The surface covered by this binder was an exposed strand edge of the target, together with its adjoining loops and a neighboring patch of sheet bearing both hydrophobic and polar side chains. The target was a flavin reductase family protein from Pseudoclavibacter.

Target sequence: MSIAPATADTRQASVTSTDDLDDQTLRRVFGAFPSGVVVLGAQTEDGPQALVASSFTVGVSLHPPLVSVAVQRSSQTWPRIRTAPAIGVSYAGEVHAGVLRQLAGRDRAHRFDGVGTIVTPHDALLLAGSPVHLETVLHAEIAAGDHTVALLEVRHVHEEPEHRPLLWHASGVRTLD

Starting sequence of the 63-residue minibinder: EREEWRIRFPNGTQEPFEEALDEVRRHFPDLSYEDIGRLYFRLISSGRPAKELLDLARERYSR

Predicted starting complex, target first:
Amino acid sequence: MSIAPATADTRQASVTSTDDLDDQTLRRVFGAFPSGVVVLGAQTEDGPQALVASSFTVGVSLHPPLVSVAVQRSSQTWPRIRTAPAIGVSYAGEVHAGVLRQLAGRDRAHRFDGVGTIVTPHDALLLAGSPVHLETVLHAEIAAGDHTVALLEVRHVHEEPEHRPLLWHASGVRTLD
Amino acid sequence: EREEWRIRFPNGTQEPFEEALDEVRRHFPDLSYEDIGRLYFRLISSGRPAKELLDLARERYSR
Repeated sequence: MSIAPATADTRQASVTSTDDLDDQTLRRVFGAFPSGVVVLGAQTEDGPQALVASSFTVGVSLHPPLVSVAVQRSSQTWPRIRTAPAIGVSYAGEVHAGVLRQLAGRDRAHRFDGVGTIVTPHDALLLAGSPVHLETVLHAEIAAGDHTVALLEVRHVHEEPEHRPLLWHASGVRTLD
Repeated sequence: EREEWRIRFPNGTQEPFEEALDEVRRHFPDLSYEDIGRLYFRLISSGRPAKELLDLARERYSR
């Protein structure tokens, strides 16, 4: 497969070296890969916490059952969630399309306004309206540059198959249709 | 003692479910943790109060 040259009316070549990669190019290229959206949640001593992520992968292992999520090392939320006895993972559903920014926002007092939640006996926080809920425990953390890859071991699952998931693609939320 | 499970409805109201769960476990002692969680998600999706948790269990698990 050859690398096609830039066409008319483009400012950039189709090929960029590692030394010339800027954040804008990387975000555009990484965002071209469609992914799901999840909300990590825990009830903590600082109150209920939520972290919205699209760098989430299932099936990292079946025995033990592991999923992974990449979180920014600068996250102020991950340090609170990671110490919880259990961490909830809710696949974002269509009903959450309008609240993802709110859930990810800095306004803790109103973060869950309009969003139903369930806190398990292990302090995992899960969102009503998700097609799949996982109750997990932290298995391992792996340094990955400016991120940490967290491996989460799945302990319990709940399915709500009537709810449809959201996708993340091209810097936007999409629905399945 | 703390509540085992907590539900917050979209309108912000919360309900303690300890007594309702005890009643469900009395009638359905073999329900798994996952089954109990499913009942809670159905309760919140339907907007039904905690006192109807046993009714939901009967709808799903009666033989």

The binder's first strand paired with the target's Thr117 and Val119, while its second helix lay across the sheet near the target's His156 and His158. Every structure and binding outcome here came from computation, not measurement. Each design was made from, and compared with, the best one so far, called the template.

## Design 1: E4M

The predicted effect of E4M on binding was favorable. The binder's Glu4 sat in a loop and only grazed the target's Val119, Thr120 and Pro121, as did methionine. The contacts did not explain the gain, although removing a negative charge near this acidic target may have helped. This design became the template.

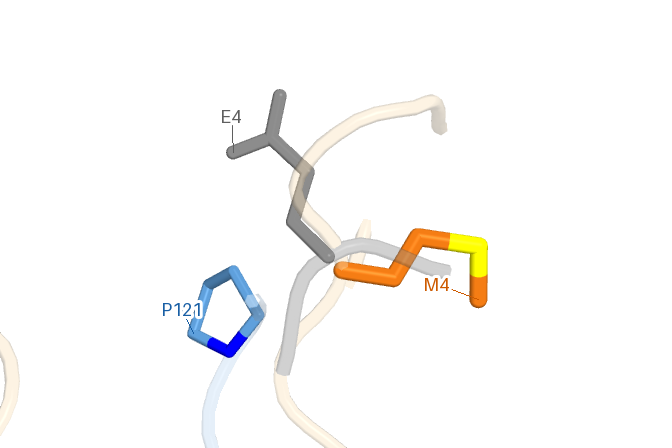
E4M is shown near the target's Pro121, with the old side chain gray, the new one orange and target residues blue. Each close-up shows one of several predicted models, with close polar atoms joined by dashes; some don't hold up in repeat predictions, and the text doesn't count them.

## Design 2: R8K

The R8K variant was modelled to be about as good a binder as the template. Both residues made the strand's backbone hydrogen bond to the target's Thr117, and lysine added bonds to the backbone of Phe112 and Val115. These brought no clear advantage, and the change was not kept.

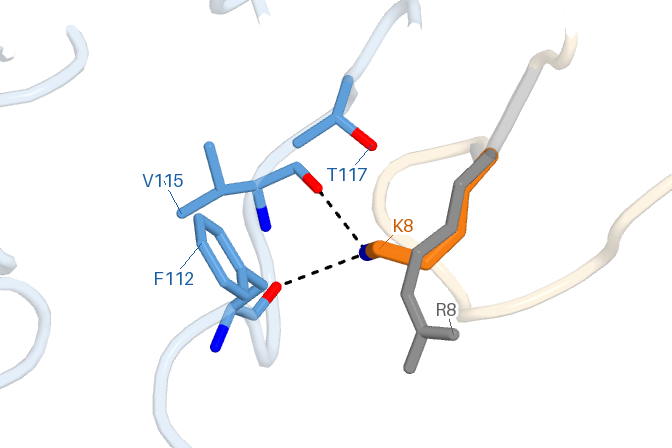
R8K is shown with the target's Phe112, Val115 and Thr117.

## Design 3: W5V

Bearing W5V, the binder was predicted to bind far less strongly. Trp5, in the loop before the binder's first strand, had packed against the target's Ile118, Thr120 and Pro121. With valine, the complex could not be modelled reliably. A small branched side chain probably could not cover the surface spanned by the broad indole ring, and Trp5 stayed.

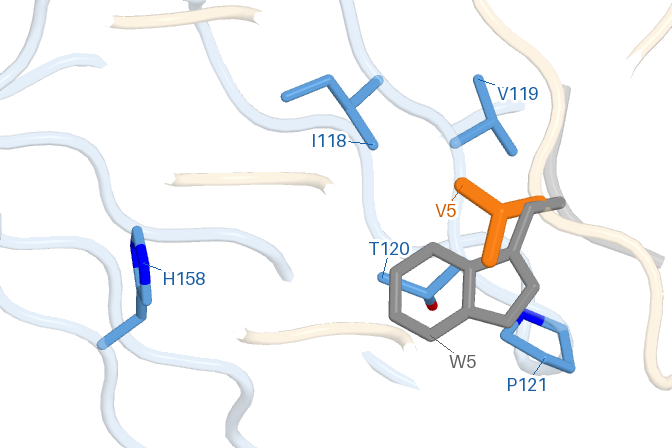
W5V is shown with target residues including Ile118, Thr120 and Pro121.

## Design 4: G37P

Against the target, G37P was computed to perform better than the template. Gly37, in the binder's second helix, had scarcely reached the target's His158, whereas proline packed against it. The binder's Glu34 also gained contact with His158, Arg6 met the target's Gln43, and Tyr40 hydrogen-bonded to the backbone of Thr117. The binder's Tyr33 and Ile44 lost contact with His158 and Ile118, respectively.

Proline often disrupts helices, but here its compact nonpolar ring may have filled a gap left by glycine. The design became the template.

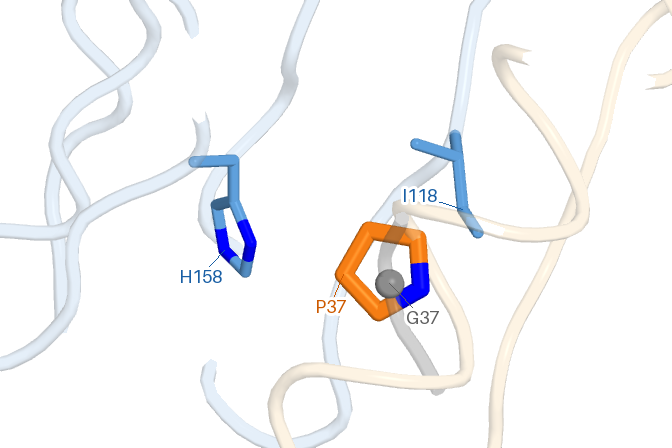
G37P is shown with the target's Ile118 and His158.

## Design 5: R8S/P37W

The expected effect of R8S/P37W on binding was strongly unfavorable. In the template, the binder's Arg8 had packed on the target's Phe112, hydrogen-bonded to its backbone and formed a salt bridge with Asp113. Serine kept only the strand pairing with Thr117. Trp37 reached much farther than proline, touching target residues that included Leu126, His133, Glu135 and His156, while the binder's Ile7 lost contact with Ile118.

Broader contact therefore did not guarantee a better prediction. Crowding by tryptophan, loss of arginine or both could have been responsible, and neither change was kept.

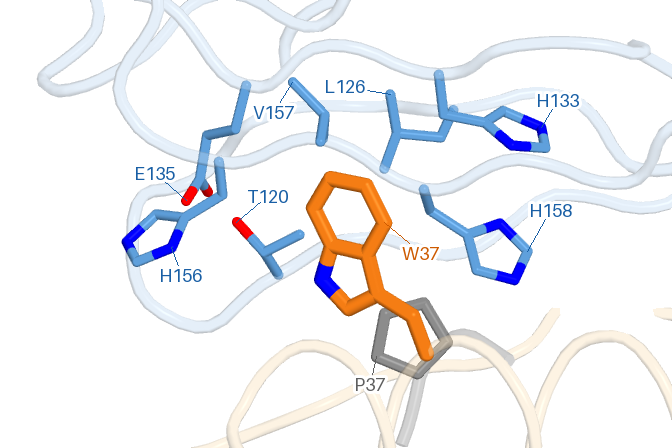
P37W is shown with target residues including Leu126, His133, Glu135, His156 and His158.

## Design 6: R6E/F41I

The R6E/F41I variant was predicted to be a much worse binder than the template. Glu6 retained the backbone bond to the target's Val119 and hydrogen-bonded to Gln43, but gave up arginine's salt bridge with Asp123. On the binder's helix, Phe41 had packed against the target's Ile118, Leu126, Ala128, His133, His158 and Glu160; isoleucine reached only Ile118 and Ala128. Both the lost charge pairing and the reduced packing were plausible causes, but their shares could not be separated. The template stood.

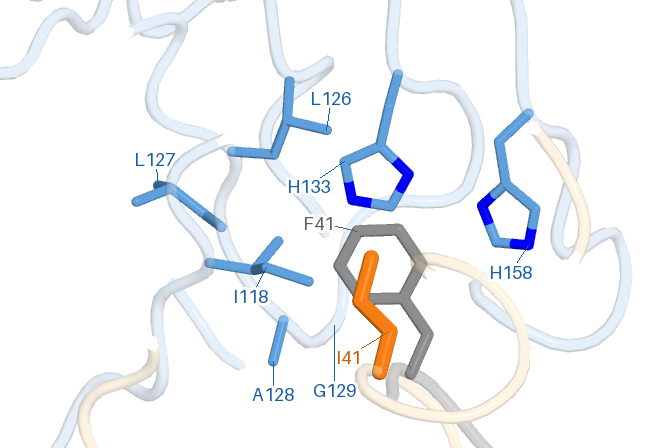
F41I is shown with target residues including Ile118, Leu126, Ala128, His133 and His158.

## Design 7: E34L

With E34L, the binder's modelled binding strength was essentially unchanged. Glu34, on the second helix, had hydrogen-bonded to the target's His156 and packed on His156 and His158. Leucine preserved the packing without the bond, suggesting that the bond was dispensable or that nonpolar contact compensated for it. Glu34 was retained.

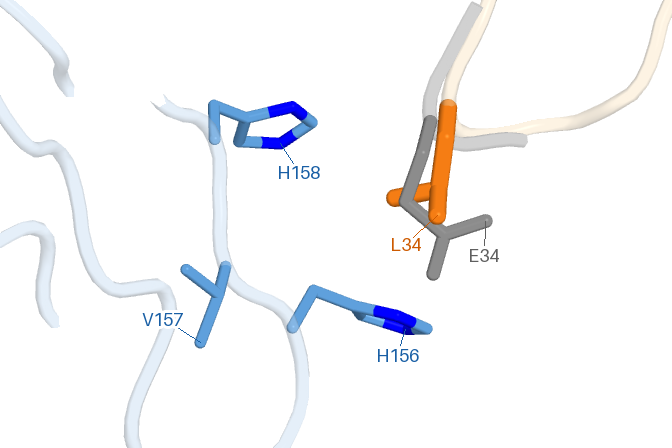
E34L is shown with the target's His156, Val157 and His158.

## Design 8: I44R

I44R was computed to perform far worse than the template. Ile44, farther along the binder's second helix, had rested on the target's Ala128, and the arginine variant gave no trustworthy binding arrangement. A long, charged side chain was probably hard to accommodate against this small nonpolar contact. The change was discarded.

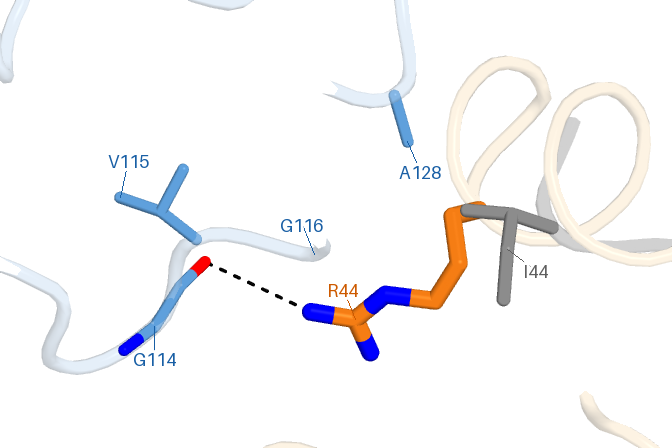
I44R is shown with the target's Gly114, Val115, Gly116 and Ala128.

## Design 9: P37E

For P37E, the predicted effect on binding was markedly unfavorable. Where proline had packed on the target's His158, glutamate only brushed Ile118, Leu126 and His158. The binder's Glu34 also lost its contact with His158, and Tyr40 lost its contacts with Thr117. A carboxylate is costly to shield from water without a partner, and it probably suited this partly hydrophobic site poorly. Pro37 stayed.

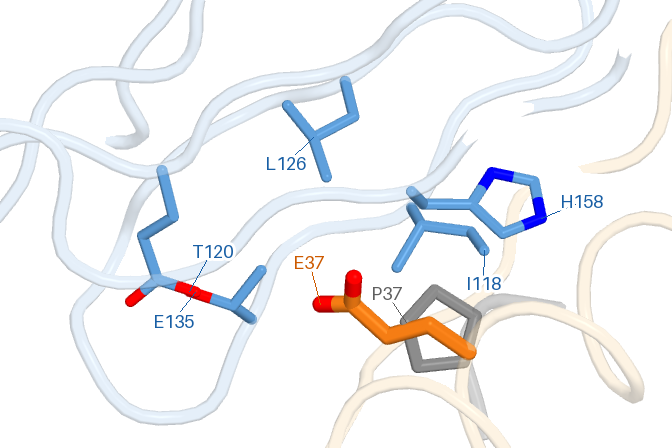
P37E is shown with target residues including Ile118, Leu126, Glu135 and His158.

## Design 10: R6N

The R6N variant was expected to be a worse binder than the template. Asparagine maintained the strand's backbone bond to the target's Val119, but lost the salt bridge with Asp123 and the packing on Gln43 and Val119. The binder's Ile7 and Tyr40 also lost contacts. This single change suggested that arginine's reach and charge contributed beyond strand pairing, in keeping with R6E/F41I. Arg6 was retained.

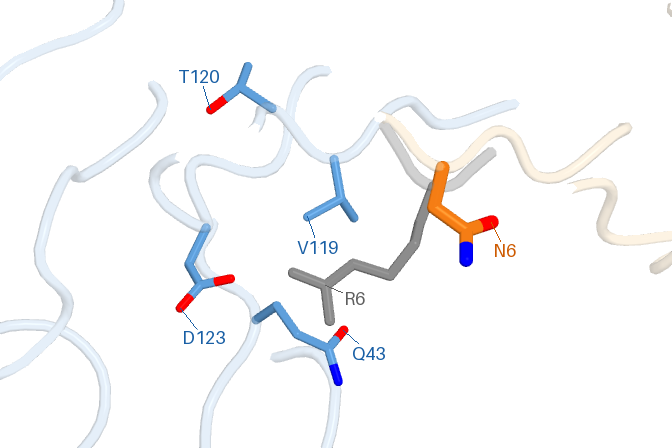
R6N is shown with the target's Gln43, Val119, Thr120 and Asp123.

## Design 11: R8K/F9R

Carrying R8K/F9R, the binder was predicted to bind more strongly. Lys8 gave up the salt bridge with the target's Asp113, but kept the contacts with Phe112 and Thr117 and added a hydrogen bond to the backbone of Val115. In the following loop, Arg9 only skimmed the target's Val115 and Gly116, as phenylalanine had. The binder's Phe41 gained contact with Leu127, while Tyr40 lost its contacts with Thr117.

Added positive charge may have suited the acidic target. However, F9R was never tested alone, and R8K had been neutral on an earlier template, so the gain could be credited only to the pair. Both changes entered the template.

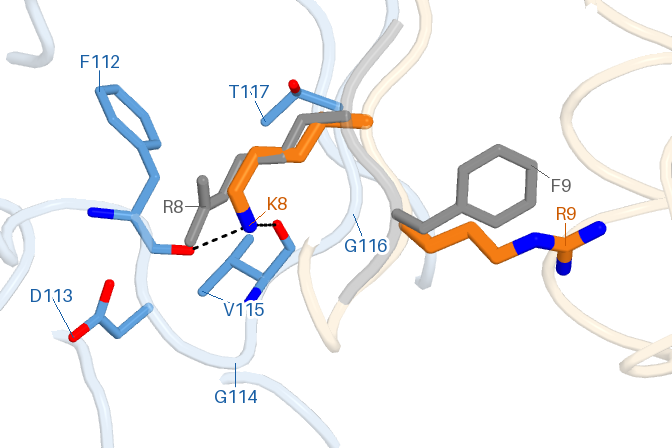
R8K/F9R is shown with the target segment from Phe112 to Thr117.

## Design 12: P10L

In the modelling, P10L performed much worse than the template. The binder's Pro10 had packed along the target's Gly114, Val115 and Gly116, with a backbone hydrogen bond to Gly114. Leucine lost both contacts with Gly114, and Lys8 lost its hold on Phe112 and Val115. The binder's Tyr40 regained its contacts with Thr117, without rescuing the design. Proline's rigidity probably shaped the binder's loop to fit the target's, and it was kept.

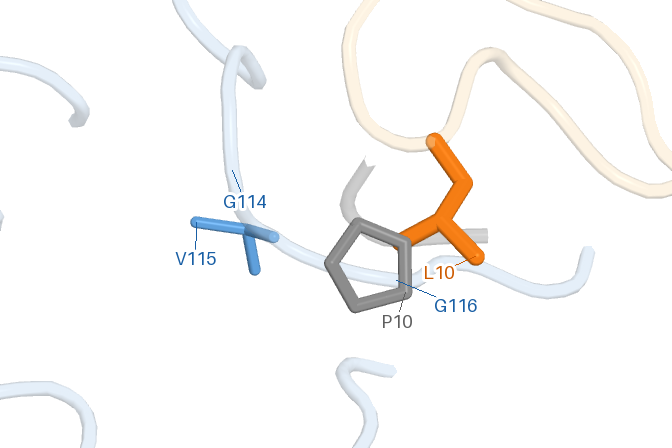
P10L is shown with the target's Gly114, Val115 and Gly116.

## Design 13: W5F/Y33E

The computed effect of W5F/Y33E on binding was severely unfavorable. Phenylalanine offered a smaller ring in place of Trp5, which had covered the target's Ile118, Thr120 and Pro121. Tyr33, on the binder's second helix, had packed against the target's Pro121, His122, Glu135 and His156 and hydrogen-bonded to Glu135. No dependable model of the complex emerged, and this design alone could not apportion the loss. Neither change was kept.

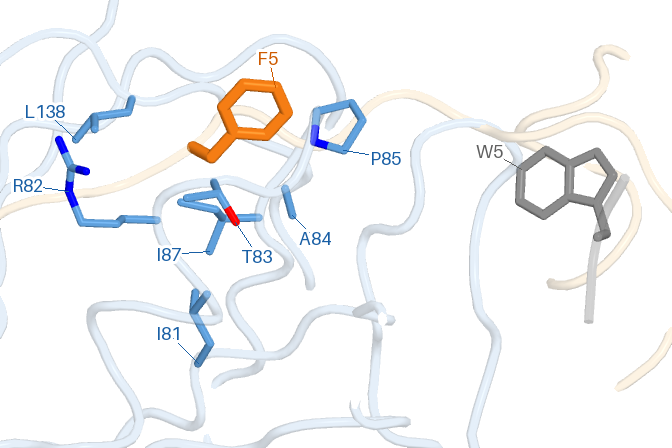
W5F is shown with the variant laid onto the template's pose, alongside target residues including Ile81, Arg82, Pro85 and Leu138.

## Design 14: I7V

The I7V variant was predicted to be roughly as good a binder as the template. Ile7, on the binder's first strand, had packed on the target's Ile118, while the shorter valine made only marginal contact with Thr117 and Ile118. Both residues are branched and favor strands, which may have mattered more than the lost packing. Ile7 remained.

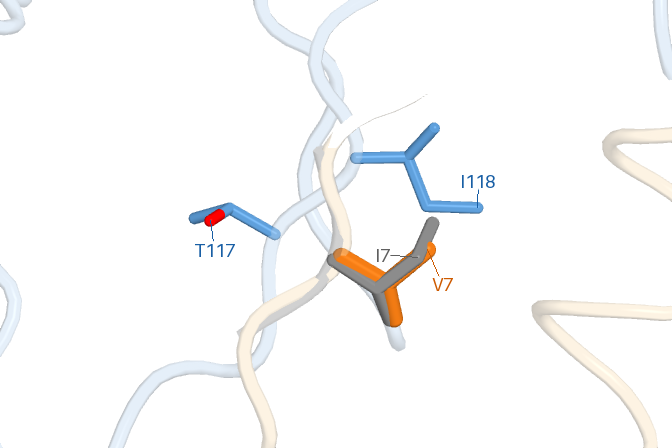
I7V is shown with the target's Thr117 and Ile118.

## Design 15: M4A

With M4A, the binder was expected to bind with about the same strength. Alanine, like methionine, stayed at the fringe of the target's Val119, Thr120 and Pro121. The earlier gain from E4M therefore probably reflected the removal of glutamate more than any contact made by methionine. The template kept Met4.

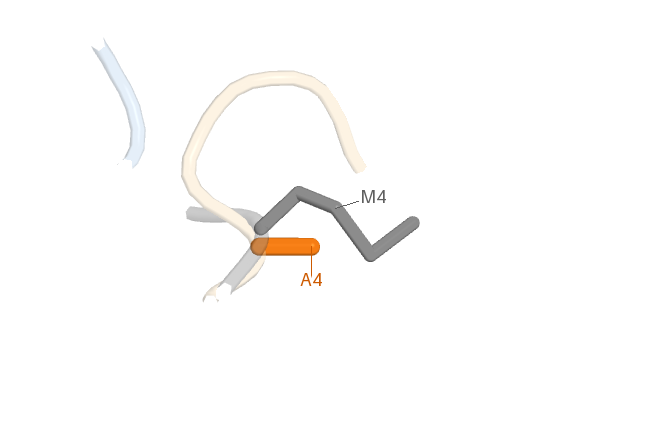
M4A is shown with no target residue close enough to be drawn.

## Design 16: Y33E

Against the target, Y33E was modelled to perform far worse than the template, and again the binder could not be placed reliably. The change removed the ring that had lain against the target's Pro121, His122 and His156, and it replaced the hydrogen-bond donor to Glu135 with a like charge. Y33E was thus sufficient to account for the loss in design 13, leaving the effect of W5F unknown. It was discarded.

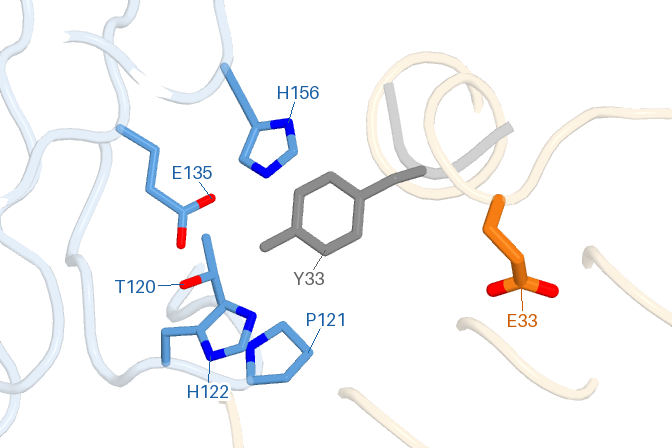
Y33E is shown with the variant laid onto the template's pose, near the target's Thr120, Pro121, His122, Glu135 and His156.

## The final design and the target's preferences

The best design overall was design 11, which carried E4M/R8K/F9R/G37P. Its interface was modelled with confidence, and its predicted binding was far better than that of the starting design.

Final sequence: EREMWRIKRPNGTQEPFEEALDEVRRHFPDLSYEDIPRLYFRLISSGRPAKELLDLARERYSR

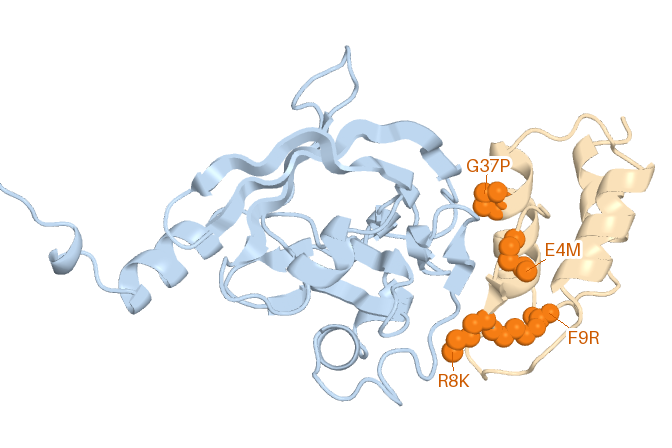
The whole final complex is shown with the target pale blue, the binder pale orange and the side chains that differ from the start as orange spheres.

The predictions favored a binder strand paired with the target's Thr117 and Val119. Along it, they favored Arg6 reaching the target's Asp123, a long basic residue at position 8 (best as lysine together with Arg9), and Pro10 against the Gly114 loop. Around this strand, they favored the binder's aromatic rings: Trp5 over Ile118 and Pro121, Tyr33 beside Glu135 and, on less direct evidence, Phe41 over Leu126 and Ala128. Compact nonpolar residues suited the binder's helix, with proline at 37 and isoleucine at 44.

Binder positions 4, 7 and 34 were more forgiving, accepting alanine, valine and leucine, respectively. The predictions argued against shrinking Trp5 to valine, shortening Arg6, exchanging Pro10 for leucine, placing glutamate at 4, 33 or 37, and placing arginine at 44.